# Designing a minibinder against an SMI1/KNR4 family protein

This site on an SMI1/KNR4 family protein poses a mixed chemical problem. Exposed strand backbone offers hydrogen bonds, while aromatic and aliphatic side chains nearby offer a greasy surface. A 71-residue minibinder has to negotiate both. Every structure and outcome here comes from computational prediction, not from experiment.

Target sequence: MLMRGQRTDLRIYRDVVRDSHVPEESTTWLSPWAVAGEDWAAQFAIGLQLPHVWRAWHENPDAEGVDSRLWLAGTDAISWAAVDLDERTGDHFTVWEHGPRRLWEAVEAAYGWWCEAGRPGPERFGMTVAPDGAHVPWLDTPDSPVPVLL

Starting binder: MRRLFVFFKPMSELIDIVVEEFEKEHGTPEEYEEKYPDSDVYSEIIRAVYRKQREVFEERLREALEEAERE

Predicted complex (target, then binder):
């Protein structure tokens, strides 16, 4: 059933998301397809700002209609978020969020930065290797590092 | 069709993979710049990360769909 690389990812999912914690429920106007669909530029820009966040799609065809969610997990083994991939009436989506890192809030902030920068495509990014070996992405010039939110 | 799970590596892991692949093939960024002085190696690396993101997604989706069809 599971692919080789997905075994580690599924363990994180199982250990963090499947537990019986009671998440906070809210709504968002940001489509989860910004991090789950074919908008590769948005996903890229968000990913650069959240470099350690795992993502997963989950579909359950056994439900009446398609029941699909985007799941996010941090490496702290505690924080997770889920967003319903089906929008509710009025162009908003349900969010479930747990833990101190507030992963969906971070996605919203990362998306906001990308929009404010003019929604740059990949051709405007670069990456410098810092003296300590860290990889530092930047926008337009090495003097303008991409923010790293988590 | 069974449940579909598609997992994506964190961006940090994609970057590490791309940098490792680049260095295996071309040497360090400094060595690459000496060989190709008109290149912008760091722009090339980040664009390779962008393409790797799509490649990994498509591969995992294909594998997940094949697994779901066996059910």

Each step mutates the baseline, the best design so far. Mutations always refer to the binder.

## The third helix

What happens with R54V, where the binder's arginine lies against target W40? The modelled interface holds steady, and the baseline stays. Valine still touches W40, suggesting that this contact needs no positive charge.

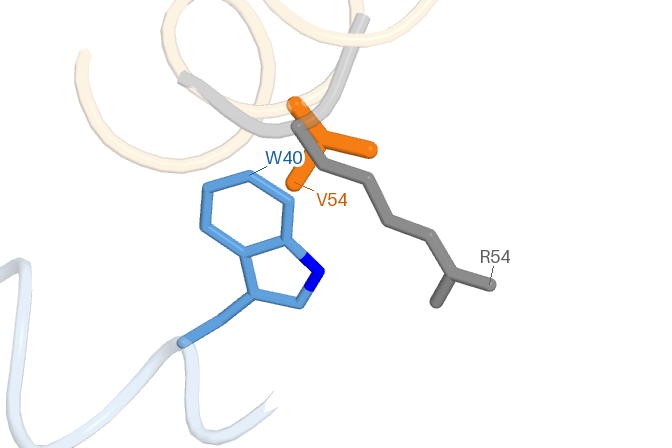
R54V beside target W40, with the old side chain gray, the new one orange and target residues blue. The close-ups each come from a single predicted structure, whose polar contacts are dashed; some don't hold up in repeat predictions, and the text doesn't count them.

How does E67Q fare, near the helix's end, where the glutamate has no consistent target partner? Predicted binding is unchanged, and the mutation is not kept. Glutamine finds no regular partner either, so removing the charge probably matters little.

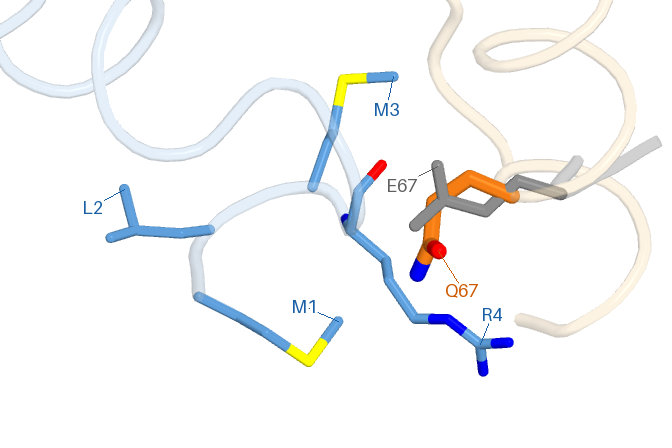
E67Q with target M1, L2, M3 and R4.

What does Q53Y do, given that the glutamine touches target W40 and F44 and hydrogen-bonds to the W40 backbone? The design is expected to bind about as well, so glutamine stays. Tyrosine keeps touching W40 and hydrogen-bonds to target Q43 and R55, but gives up F44 and the original hydrogen bond. The gains and losses may cancel.

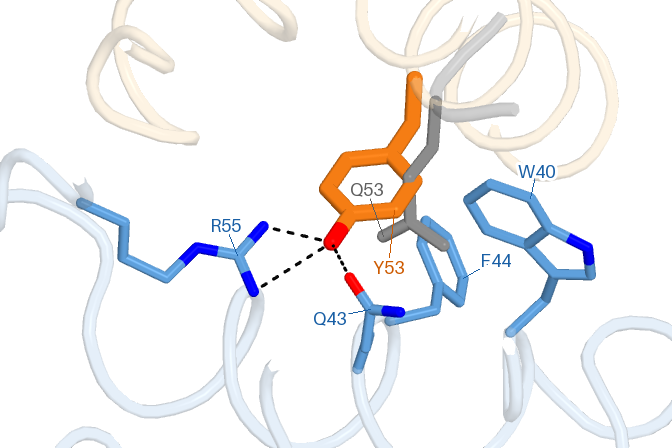
Q53Y with target W40, Q43, F44 and R55.

## The strand's exit and the helix's flank

What follows from F8A, just past the binder's strand, where phenylalanine touches target R55 and W57 and forms a backbone hydrogen bond with R55? The prediction stays level, and the baseline stands. Alanine loses W57 but retains both kinds of contact with R55, so the backbone may matter more here than the ring.

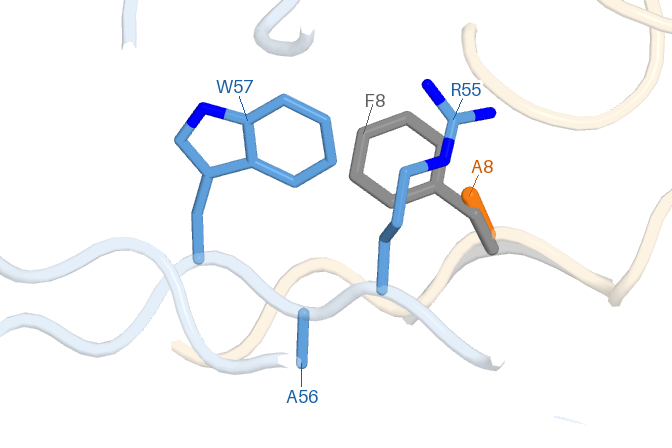
F8A with target R55, A56 and W57.

And R47T, in the third helix, where arginine only grazes target E123? Predicted binding again holds, and the mutation is set aside. Threonine has no lasting contact with the target. The opposite charges of the original pair apparently contributed little.

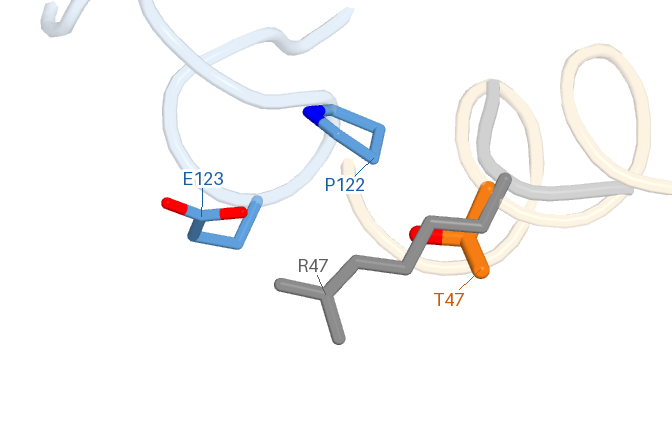
R47T with target P122 and E123.

## The N-terminal loop and strand

What is the effect of R3S, in the loop before the strand, where arginine rests against target N60? It is predicted to boost binding, and becomes the baseline. Serine only brushes target H58, E59, N60 and P61, so new contacts do not explain the gain. Perhaps a small, neutral side chain is easier to accommodate where the strands meet.

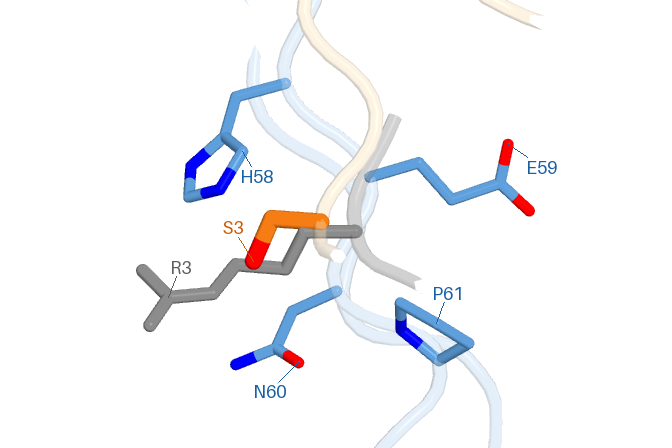
R3S with target H58, E59, N60 and P61.

Next door, how does L4N fare, where leucine both touches target E59 and pairs with its backbone? The variant is expected to be a weaker binder, so leucine stays. Asparagine keeps the backbone hydrogen bond but loses the side-chain contact. It also tends to favor strands less than leucine does, which may loosen the pairing.

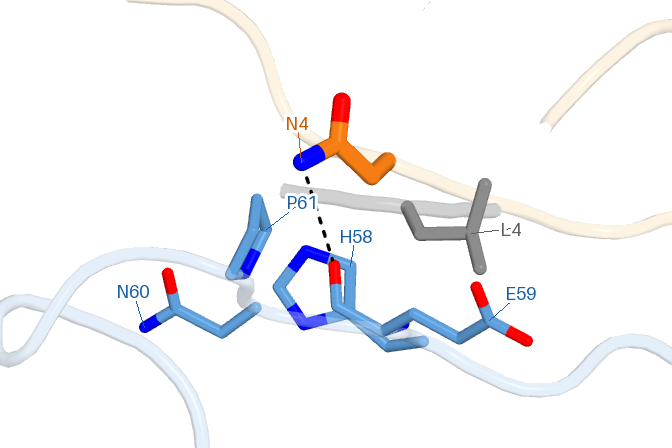
L4N with target H58, E59, N60 and P61.

## Around the target's F44 and M127

What comes of F7N/I46M, when the strand's F7 touches target D9, L10 and A56, and the third helix's I46 meets target F44, F125, G126 and M127? The modelled interface is about as good as before, and neither mutation is kept. Binder N7 merely skims target R55 and A56, while M46 retains isoleucine's partners and adds target L48. Extra hydrophobic contact could offset the lost ring, but the paired change cannot show this.

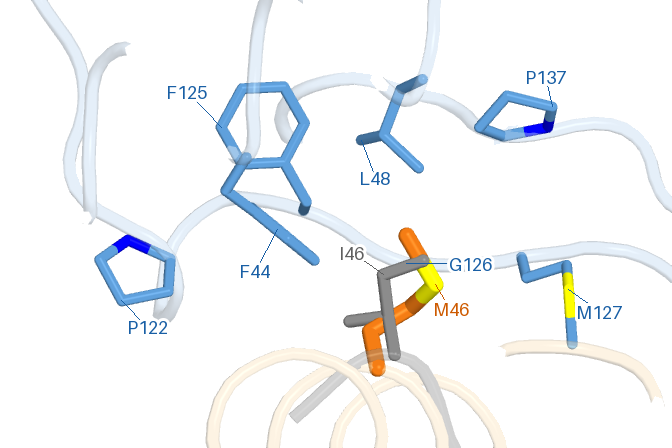
I46M with target F44, L48, P122, F125, G126, M127 and P137.

What about V49A, a turn further along, where valine leans on target F44? Predicted binding hardly moves, and valine remains. Alanine scarcely reaches F44, suggesting that this contact is dispensable while other binder residues cover the ring.

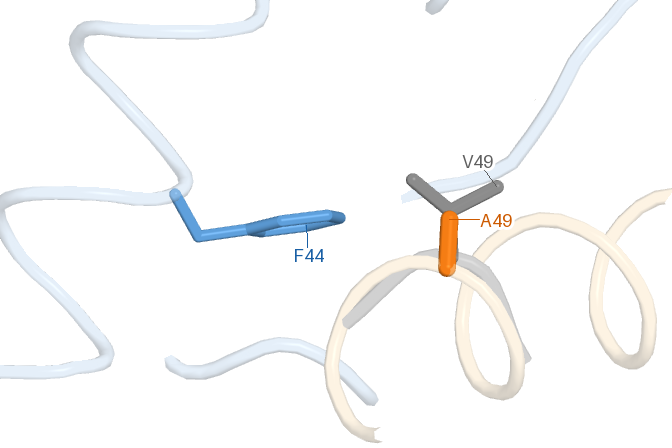
V49A with target F44.

How does R2K/Y42Q turn out, with the N-terminal arginine grazing target P61 and the third helix's tyrosine lying against target M127, T128 and V129? The modelled interface improves, and both mutations join the baseline. Lysine still just grazes P61. Glutamine forms a backbone hydrogen bond with M127, contacts M127 and target W138, and hydrogen-bonds to W138, while binder E67 now touches target L2.

The W138 bond is a plausible contributor, especially as the M127 backbone bond also appeared with tyrosine in earlier, neutral variants. Neither mutation is tested alone, however, so the credit belongs to the pair.

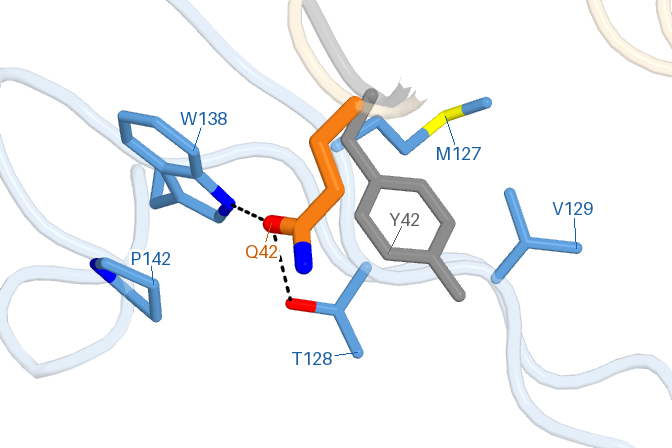
Y42Q with target M127, T128, V129, W138 and P142.

## The aromatics facing the target's W40

What changes with F57Y, where the third helix's phenylalanine sits against target W40? The design is expected to bind much as before, so the baseline stands. Tyrosine preserves that contact and adds a hydrogen bond to target W57. A hydroxyl must give up water to make such a bond, which may leave little net gain.

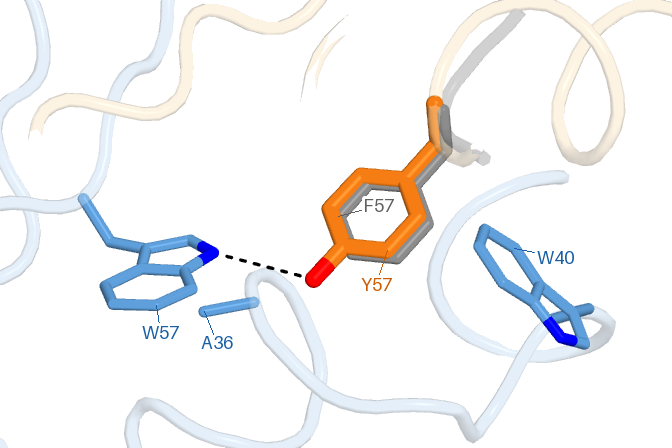
F57Y with target A36, W40 and W57.

What of the reverse swap, Y50F, where tyrosine touches target W40, F44 and P122? The prediction is similar, and tyrosine stays. Phenylalanine keeps the same partners, although binder Q53 loses its hydrogen bond to the W40 backbone. The ring seems to do the work at position 50.

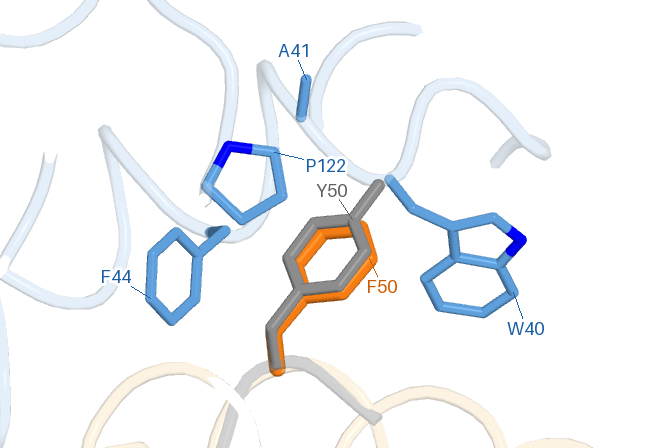
Y50F with target W40, A41, F44 and P122.

## The first helix

How does M11F fare, where methionine nestles among target F44, G47, L48 and P51 and makes a backbone hydrogen bond with P51? The modelled interface neither improves nor deteriorates, and methionine is retained. Phenylalanine keeps these contacts except L48, which binder I46 now reaches. The pocket appears to accept another large hydrophobic side chain.

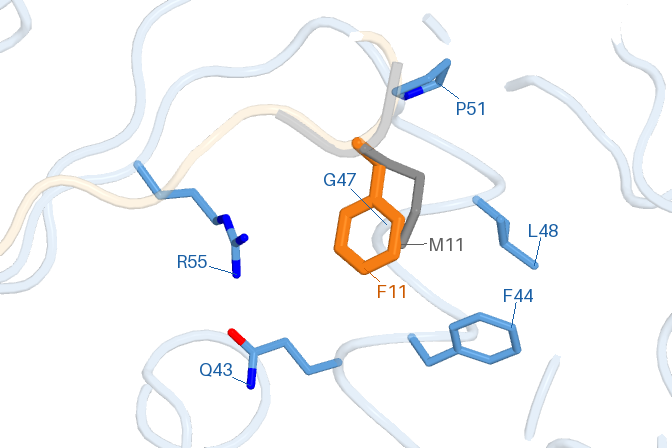
M11F with target Q43, F44, G47, L48, P51 and R55.

What does D16E do, where aspartate makes only glancing contact with target H135? Predicted binding is unaffected, and the mutation is dropped. The longer glutamate has no consistent partner, as might be expected of a peripheral position.

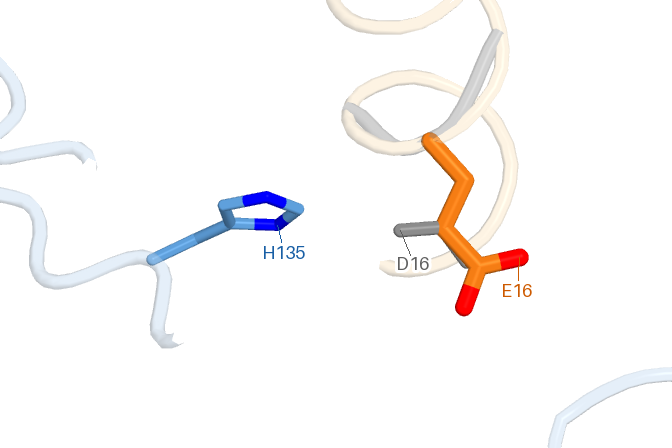
D16E with target H135.

What happens with M11I/I15R, which alters that pocket methionine and an isoleucine touching target M127 and H135? The pair is predicted to diminish binding and is discarded. Binder I11 keeps the backbone bond to target P51 but no longer rests against that residue, while R15 still reaches M127 and H135. Branching may fit the pocket poorly, or a charge may be costly beside M127; the two cannot be separated here.

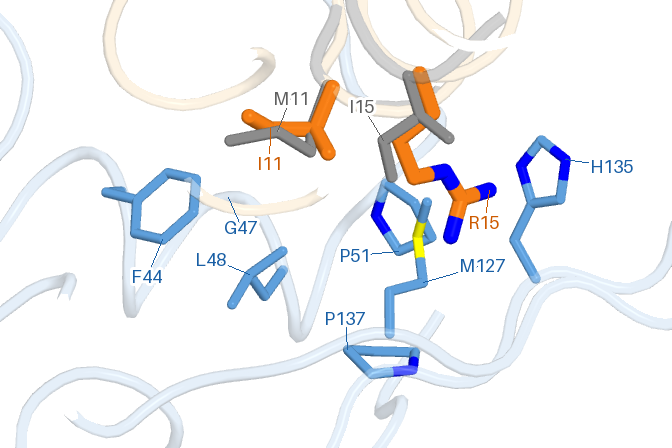
M11I/I15R with target F44, G47, L48, P51, M127, H135 and P137.

And M11Q/Q53A, pairing the same methionine with the third helix's glutamine, which touches target W40 and F44 and hydrogen-bonds to the backbone of both? The variant is expected to be a much weaker binder, and the baseline stays. Binder Q11 keeps target G47 and P51 but loses F44 and L48. Binder A53 loses the hydrogen bonds and hardly reaches W40.

Both positions thus withdraw from F44, a likely source of the damage, though neither mutation can be blamed alone. The tolerated M11F and Q53Y each left a large side chain in place and the other position intact.

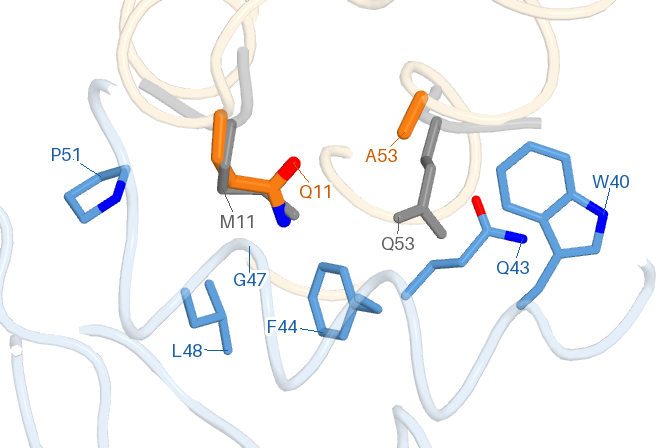
M11Q/Q53A with target W40, Q43, F44, G47, L48 and P51.

## The whole interface

The best design carries R2K/R3S/Y42Q. It is expected to be a stronger binder than the start, and its interface is predicted with confidence.

Final binder: MKSLFVFFKPMSELIDIVVEEFEKEHGTPEEYEEKYPDSDVQSEIIRAVYRKQREVFEERLREALEEAERE

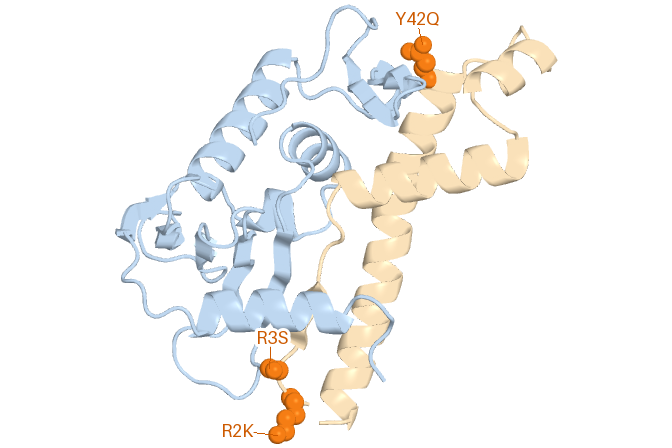
The final complex, with the target pale blue, the binder pale orange and side chains that differ from the start as orange spheres.

The predictions favor a binder strand whose backbone, at positions 4, 6 and 8, pairs with target E59, W57 and R55. Leucine suits position 4 better than asparagine, and serine suits position 3 better than arginine.

They also favor nonpolar cover around target F44 and M127, supplied by methionine or phenylalanine at binder position 11 and isoleucine at 15 and 46. Target W40 is met by aromatic rings at binder positions 50 and 57, with or without a hydroxyl, and by glutamine or tyrosine at 53. Binder Q42, favored together with K2, adds a hydrogen bond to target W138.

The changes to avoid, by these predictions, are asparagine at position 4, isoleucine at 11 combined with arginine at 15, and above all a polar residue at 11 combined with a trimmed side chain at 53.